# Designing a minibinder for a Rhodococcus DUF3263 protein

A protein surface that mixes aromatic rings with polar and charged groups poses a chemical problem: a binder has to cover the rings without leaving the polar groups cut off from water or other partners. The DUF3263 domain-containing protein from an unclassified Rhodococcus presented such a site, formed mostly by helices.

Target sequence: MRTTPHSRETFDLVNFAAKWHPYGGASAEEIMVTFGLTPELYELRLGHALDFYRSEQLHLSQELHRNMRSFCWKRVERRERGCTRTATP

Starting minibinder, 88 residues: MSEEELMEILWEIYVDAMSPSINDRTFKLIIKEAARILKRYLRGKASPRLRRELRKVLRKLERVRVRSPKAEEVKRDAIEFIKSVLAQ

Backbone model:
Amino acid sequence: MRTTPHSRETFDLVNFAAKWHPYGGASAEEIMVTFGLTPELYELRLGHALDFYRSEQLHLSQELHRNMRSFCWKRVERRERGCTRTATP
Amino acid sequence: MSEEELMEILWEIYVDAMSPSINDRTFKLIIKEAARILKRYLRGKASPRLRRELRKVLRKLERVRVRSPKAEEVKRDAIEFIKSVLAQ
Repeated sequence: MRTTPHSRETFDLVNFAAKWHPYGGASAEEIMVTFGLTPELYELRLGHALDFYRSEQLHLSQELHRNMRSFCWKRVERRERGCTRTATP
Repeated sequence: MSEEELMEILWEIYVDAMSPSINDRTFKLIIKEAARILKRYLRGKASPRLRRELRKVLRKLERVRVRSPKAEEVKRDAIEFIKSVLAQ
């Protein structure tokens, strides 16, 4: 049997995020088509992977790793604030 | 079981514990502590100090209360994982 899905999926997810980072990140549509994930779940998994693994393990420069992590968690934080907004139809 | 496979299992437990659906803050803090120790331990530095630290965090984990079936499942998985690592 191949390696566990989480490990391969994690590295694919980070690679994908690095690819789109210079363009302001991947769109929700691109994320769904590629991984079958909502942006919320994608960004949580991405953020935790960027926290859990070192730059060397992810094949990222230290600068890119730091920037991607900051960008990811800022988007997660903004989404959580948006969930507490007064709803409108 | 290889270091890489063990790291993958740790990652799965960590992600599950950090789920927004789990609201047990103390549990999450203990899991973060355990992960930090385990990452060092699994990279081939299974020193007596790290084993002692790992036993301490295992005891914390065994005692912490969690409030949902999902958290109970993750807690059980984490305890079993740490015990298996210590048995090697």

All structures and outcomes here were computed rather than measured, so every effect on binding is a prediction. The starting design could not be placed reliably on the target. It was the first baseline, meaning the best design so far, from which each variant was made and against which it was judged. All mutations were in the binder.

1. Tryptophan 11 to threonine and lysine 39 to tyrosine had a negative predicted effect. The pair removed a large ring from helix 1 and put a ring in place of a charge on helix 2. Neither design had a dependable position on the target, so contacts could not explain the decline. The starting design remained the baseline.

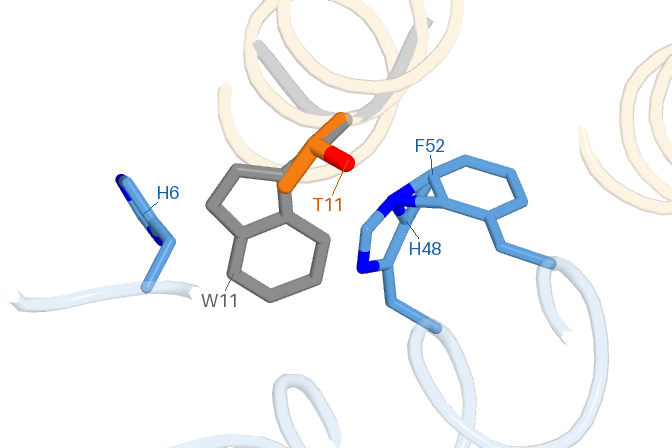
Tryptophan 11 to threonine, with the old side chain in gray, the new one in orange, and target His6, His48 and Phe52 in blue. Throughout, dashed lines are the polar contacts of just the one model drawn; some don't hold up in repeat predictions, and the text doesn't count them.

2. With tryptophan 11 to phenylalanine, valine 15 to leucine and serine 84 to arginine, the modelled interface improved greatly. A defined binding mode emerged, with binder Phe11 nestled among target Thr10, His48, Ala49, Phe52 and Tyr53. One helical turn along, Leu15 lay against target Arg45 and His48, while Arg84 on helix 4 made no lasting contact. The smaller ring and longer leucine plausibly fitted this surface better, although neither was tested alone. This became the baseline.

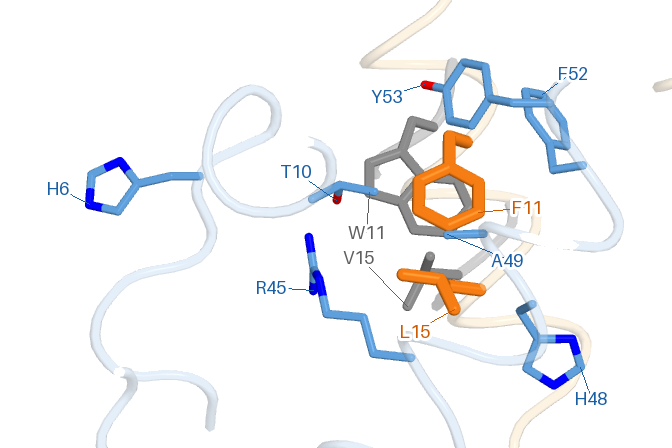
Tryptophan 11 to phenylalanine and valine 15 to leucine, with target Thr10, Arg45, His48, Phe52 and Tyr53.

3. The combination of methionine 7 to isoleucine, proline 20 to leucine and lysine 39 to isoleucine made the modelled interface deteriorate sharply. Binder Met7 and Lys39 had rested against target Phe52, with the lysine also hydrogen bonding to its backbone, and the loop residue Pro20 had met target Leu44. Isoleucine's side chain cannot make that bond, one possible reason the variant had no reliable placement.

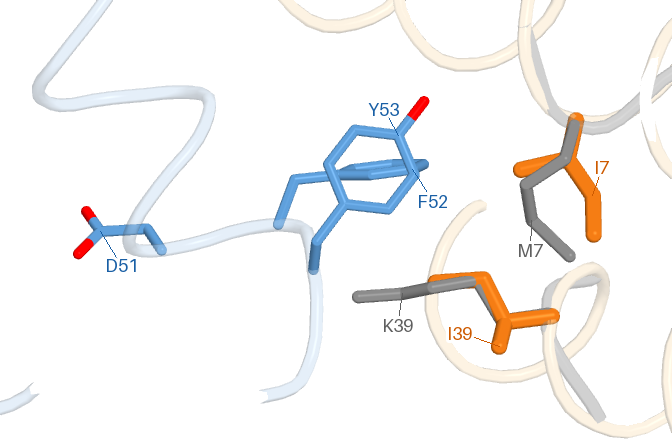
Lysine 39 to isoleucine and methionine 7 to isoleucine, with target Asp51, Phe52 and Tyr53.

4. For glutamate 8 to aspartate and isoleucine 9 to glutamate, the predicted effect was strongly negative. On helix 1, Glu8 had touched target Ser7, and Ile9 had had no regular partner on the target. These sparse contacts did not explain why the binding mode became uncertain.

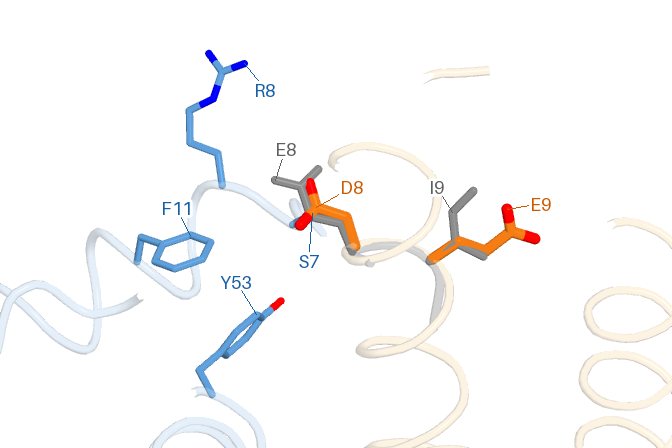
Glutamate 8 to aspartate and isoleucine 9 to glutamate, with target Ser7, Arg8, Phe11 and Tyr53.

5. Glutamate 8 to glutamine came with phenylalanine 11 to leucine, and the modelled interface deteriorated badly. The first mutation removed a charge beside target Ser7, and the second removed the ring lying among target His48, Phe52 and Tyr53. No clear binding mode remained. Leucine is hydrophobic but lacks a flat aromatic face, which may have mattered among those rings.

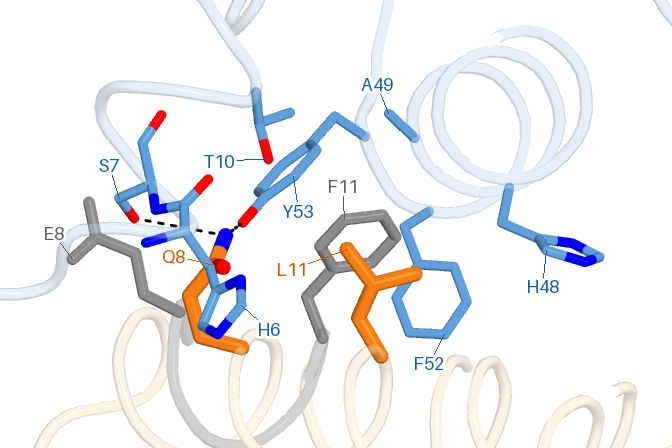
Phenylalanine 11 to leucine and glutamate 8 to glutamine, with target Ser7, His48, Phe52 and Tyr53.

6. Phenylalanine 11 to tyrosine and lysine 39 to phenylalanine had a large negative predicted effect. The binder no longer docked convincingly. Tyrosine's hydroxyl may have been hard to accommodate near target Thr10 and Ala49, but the variant also gave up the lysine's hydrogen bond to the backbone of target Phe52, so either mutation could have been responsible.

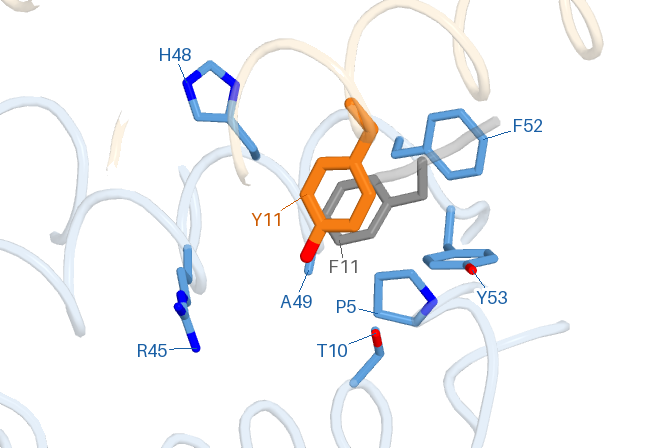
Phenylalanine 11 to tyrosine, with target Thr10, His48, Ala49, Phe52 and Tyr53.

7. After methionine 7 to arginine, isoleucine 9 to glutamate and serine 19 to methionine, the modelled interface improved. Where Met7 had reached only target Phe52, Arg7 also reached Tyr53 and Gln57, perhaps because arginine's long chain and flat tip lie well against rings. In the binder's loop, Met19 brushed target Leu41, Leu44 and His48, which serine had not engaged. Position 9 stayed out of steady contact. All three mutations were carried forward.

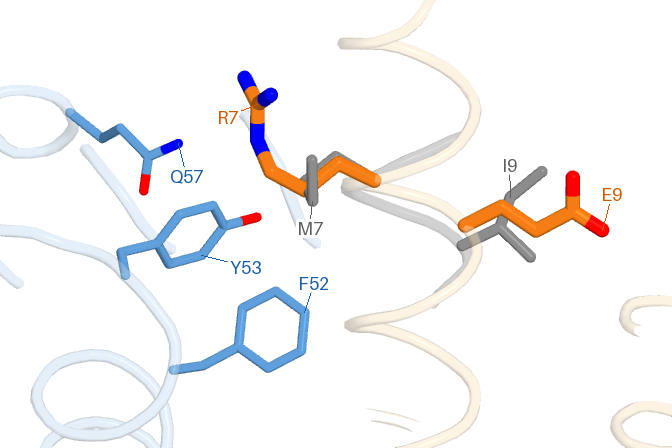
Methionine 7 to arginine and isoleucine 9 to glutamate, with target Phe52, Tyr53 and Gln57.

8. The predicted effect of glutamate 12 to valine, tyrosine 14 to histidine and arginine 76 to alanine was strongly negative. Glu12 had contacted target Pro5 and His6 and hydrogen bonded to the His6 backbone, whereas valine only grazed Pro5. His14 kept the tyrosine's contact with target Phe52 but lost His48, and binder Arg7 lost target Gln57. Position 76 on helix 4 had no steady contact in either design, so the thinning along helix 1 seemed the likelier cause.

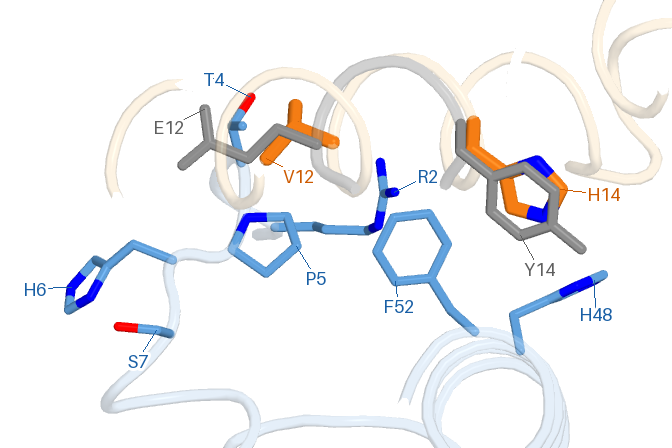
Glutamate 12 to valine and tyrosine 14 to histidine, with target Pro5, His6, His48 and Phe52.

9. Combining phenylalanine 11 to tryptophan, isoleucine 13 to leucine and tyrosine 14 to isoleucine made the modelled interface deteriorate severely. The binder's placement became unreliable. Ile13 had not engaged the target, but Phe11 and Tyr14 had both leaned on target His48 and Phe52. Enlarging one ring while removing the other probably spoiled that fit.

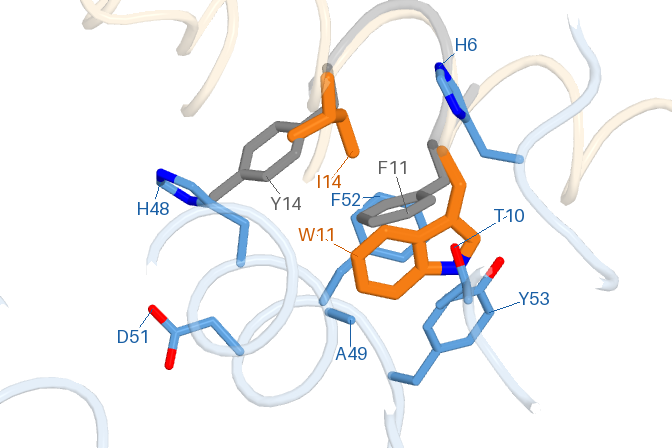
Phenylalanine 11 to tryptophan and tyrosine 14 to isoleucine, with target Thr10, His48, Phe52 and Tyr53.

10. Glutamate 8 to aspartate and alanine 35 to valine had a positive predicted effect. Asp8 kept the contact with target Ser7 and added a hydrogen bond to Tyr53. On helix 2, the bulkier Val35 settled against target Phe52, which alanine had only skimmed, and binder Tyr14 gained a hydrogen bond to target His48. This new baseline contained both Asp8 and Glu9, the pair that had fared poorly in variant 4, suggesting that their effect depended on the surrounding sequence.

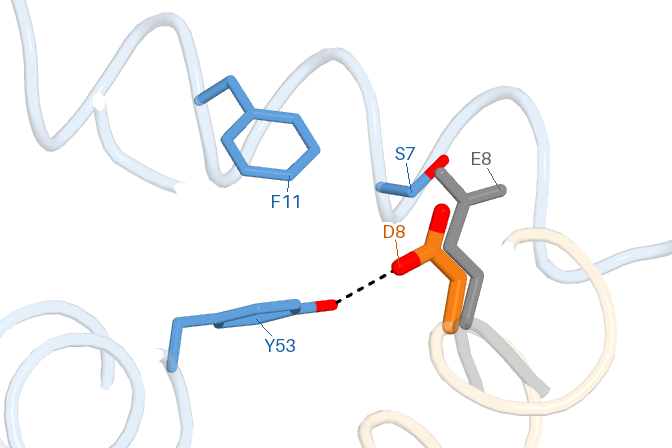
Glutamate 8 to aspartate, with target Ser7, Phe11 and Tyr53.

11. Lysine 32 to arginine and lysine 70 to glutamate left the modelled interface essentially unchanged. Arg32 on helix 2 gained a glancing contact with target His48, while position 70 on helix 4 had no steady partner with either charge. Both positions appeared peripheral, and the mutations were not kept.

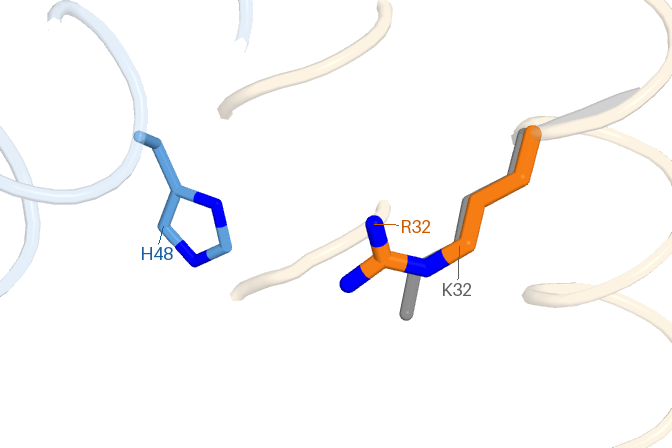
Lysine 32 to arginine, with target His48.

12. With phenylalanine 11 to tryptophan, isoleucine 13 to leucine and methionine 18 to glutamate, the predicted effect was heavily negative. No trustworthy binding mode remained, even though binder Tyr14 was retained this time. Tryptophan may again have been too bulky, but replacing the nonpolar Met18 that lay against target His48 with a charged residue could also have contributed.

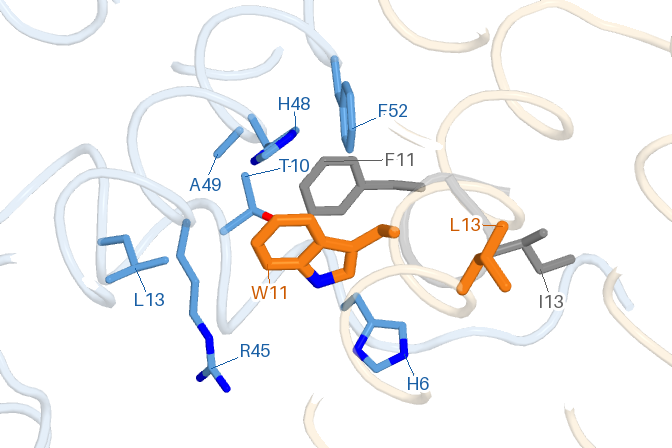
Phenylalanine 11 to tryptophan and isoleucine 13 to leucine, with target Thr10, His48, Ala49 and Phe52.

13. Leucine 10 to valine, glutamate 12 to aspartate and tyrosine 14 to alanine caused a steep deterioration in the modelled interface. Each shortened a contacting side chain: Leu10 had met target Phe52, Glu12 had met His6, and Tyr14 had spanned His48 and Phe52. The reduced reach, along with the loss of the tyrosine's hydrogen bond, may have been why the binder found no definite position.

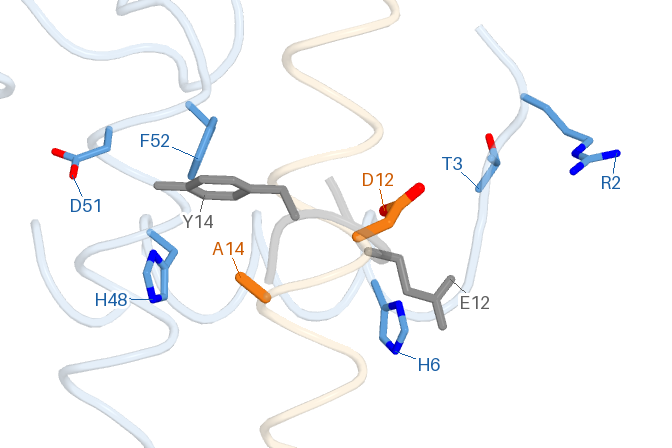
Glutamate 12 to aspartate and tyrosine 14 to alanine, with target His6, His48 and Phe52.

14. When glutamate 12 to aspartate was joined by tyrosine 14 to histidine and leucine 15 to glutamine, the predicted effect was sharply negative. Docking became uncertain. Binder Tyr14 and Leu15 had both covered target His48, and a smaller ring and a polar amide were presumably poor substitutes. Aspartate also offered less reach toward target His6.

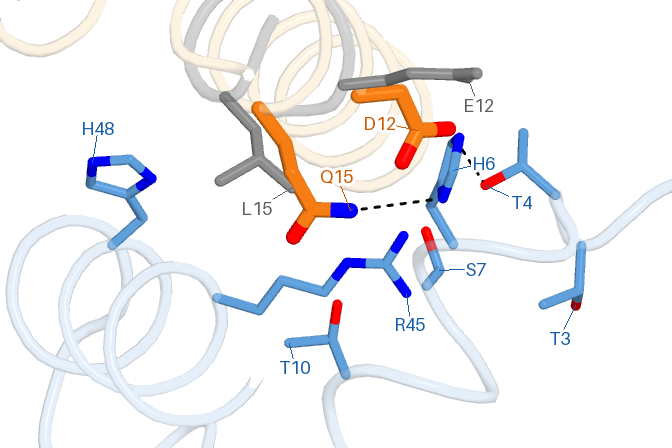
Glutamate 12 to aspartate and leucine 15 to glutamine, with target His6, Arg45 and His48.

15. Following leucine 10 to phenylalanine, leucine 15 to histidine and methionine 19 to threonine, the modelled interface deteriorated. His15 stayed against target Arg45 and hydrogen bonded to His48, and binder Glu12 gained a salt bridge to Arg45. However, Tyr14 lost its own hydrogen bond to target His48, Phe10 only skimmed target Phe52, and Thr19 kept just a faint touch on His48. The new polar links apparently did not repay these losses.

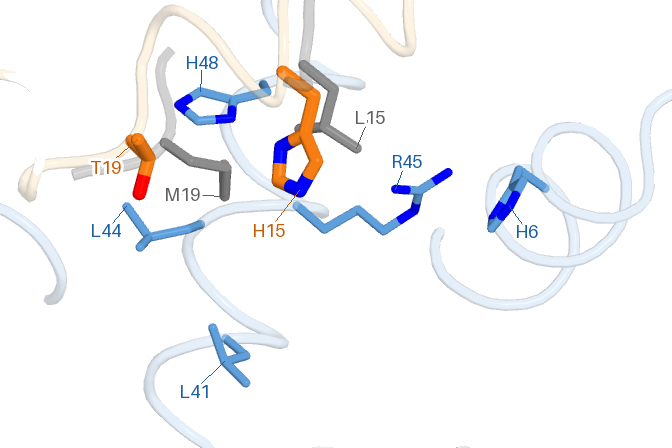
Leucine 15 to histidine and methionine 19 to threonine, with target Leu41, Leu44, Arg45 and His48.

16. Glutamate 9 to asparagine, glutamate 12 to serine and methionine 18 to threonine produced a large negative predicted effect. The variant could not be placed with confidence. Glu9 had had no steady target contact, but Glu12 and Met18 had reached target His6 and His48, respectively, and their smaller replacements may have fallen short.

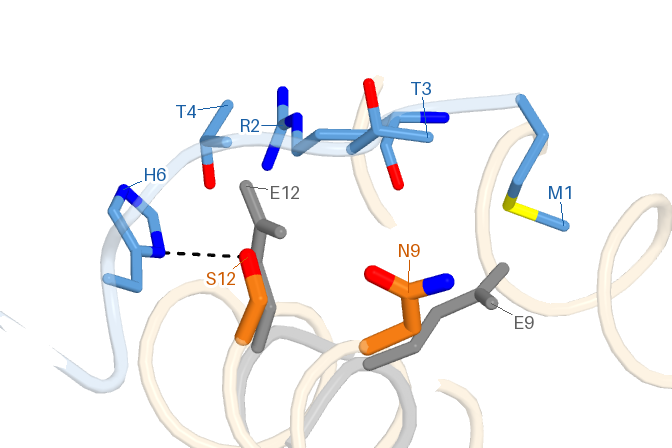
Glutamate 12 to serine and glutamate 9 to asparagine, with target Arg2, Thr3, Thr4 and His6.

17. With arginine 7 to alanine and glutamate 9 to aspartate, the modelled interface deteriorated greatly. Ala7 lost target Gln57 and hardly reached Phe52 and Tyr53, and the binder shifted on the target. Position 9 made no lasting contact before or after, which pointed to the missing arginine as the likelier cause.

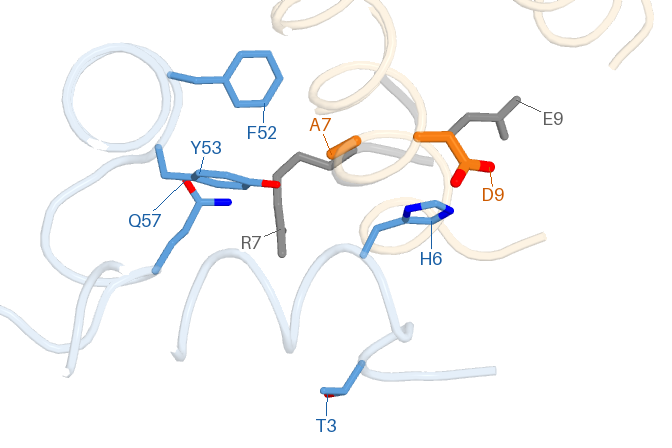
Arginine 7 to alanine and glutamate 9 to aspartate, with target Phe52, Tyr53 and Gln57.

18. The predicted effect of aspartate 8 to glutamine, leucine 10 to phenylalanine and phenylalanine 11 to leucine was severely negative. The variant replaced the aspartate that had hydrogen bonded to target Tyr53 and effectively moved the binder's ring one position around the helix. No settled binding mode remained, suggesting that a ring at position 10 could not stand in for the one reaching target Thr10 and Ala49.

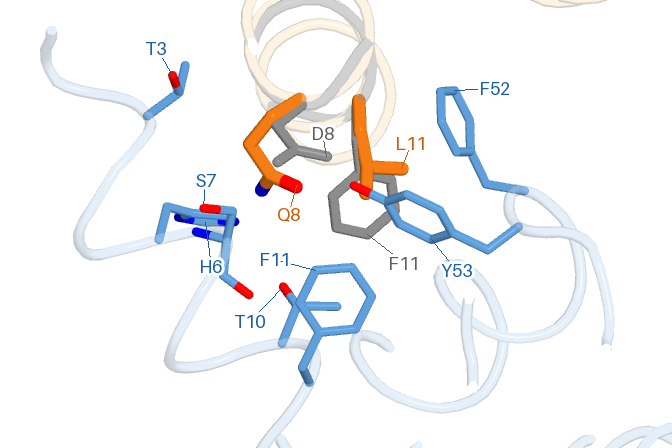
Phenylalanine 11 to leucine and aspartate 8 to glutamine, with target Ser7, Thr10, Phe52 and Tyr53.

19. Phenylalanine 11 to tryptophan, tyrosine 14 to glutamine and leucine 15 to serine made the modelled interface deteriorate drastically. All three original residues had pressed against target His48, and the variant had no dependable placement. A larger ring beside two smaller polar side chains probably matched that surface poorly.

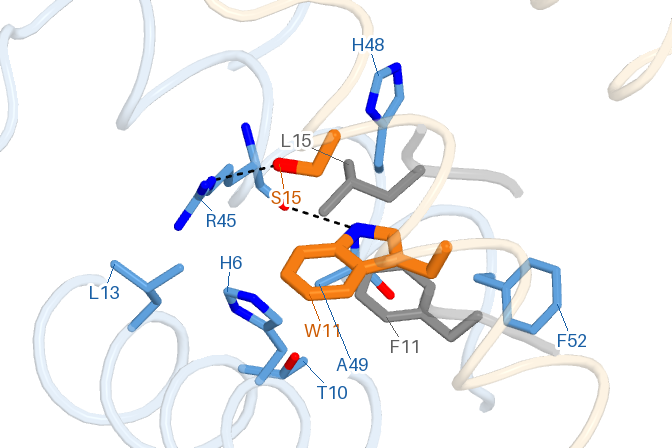
Phenylalanine 11 to tryptophan and leucine 15 to serine, with target Thr10, Arg45, His48 and Phe52.

The best design overall was variant 10, which accumulated the mutations of variants 2, 7 and 10. Its interface was confidently predicted and greatly improved over the start.

Final sequence: MSEEELRDELFEIYLDAMMPSINDRTFKLIIKEAVRILKRYLRGKASPRLRRELRKVLRKLERVRVRSPKAEEVKRDAIEFIKRVLAQ

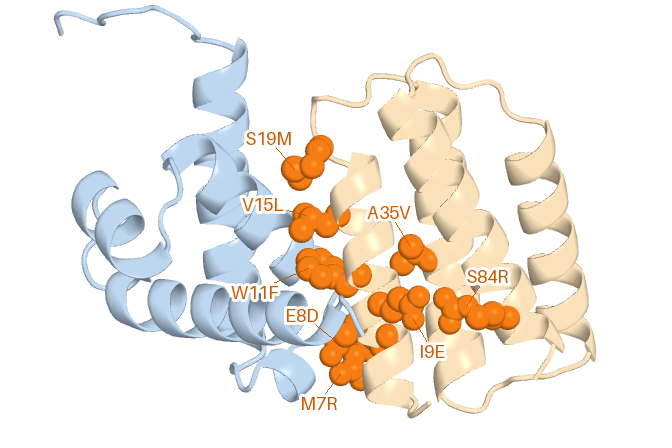
The final complex, with the target in pale blue, the binder in pale orange and side chains that differ from the start as orange spheres.

The predictions favored a binder whose first helix covered target His48, Phe52 and Tyr53, although preferences at single positions were inferred from grouped mutations. Phenylalanine at binder position 11 formed the centre. Around it sat nonpolar Leu10, Leu15 and Met18, and Tyr14 offered target His48 both a ring and a hydrogen bond.

At the edges, the predictions favored a long arginine at position 7 reaching target Phe52, Tyr53 and Gln57, an aspartate at 8 bonded to Tyr53, and a glutamate at 12 beside His6. Binder Pro20 met target Leu44, while Val35 and Lys39 enclosed target Phe52 from helix 2, the lysine bonding to its backbone. Binder Arg43 remained near target Arg54, a possible repulsion that no variant addressed.

The predictions argued against making position 11 larger, more polar or nonaromatic, shortening positions 7, 12 or 14, putting polar residues at 15 or 18, and replacing Lys39. Added polar bonds accompanied an improvement when the target's rings stayed well covered, but not when that cover thinned.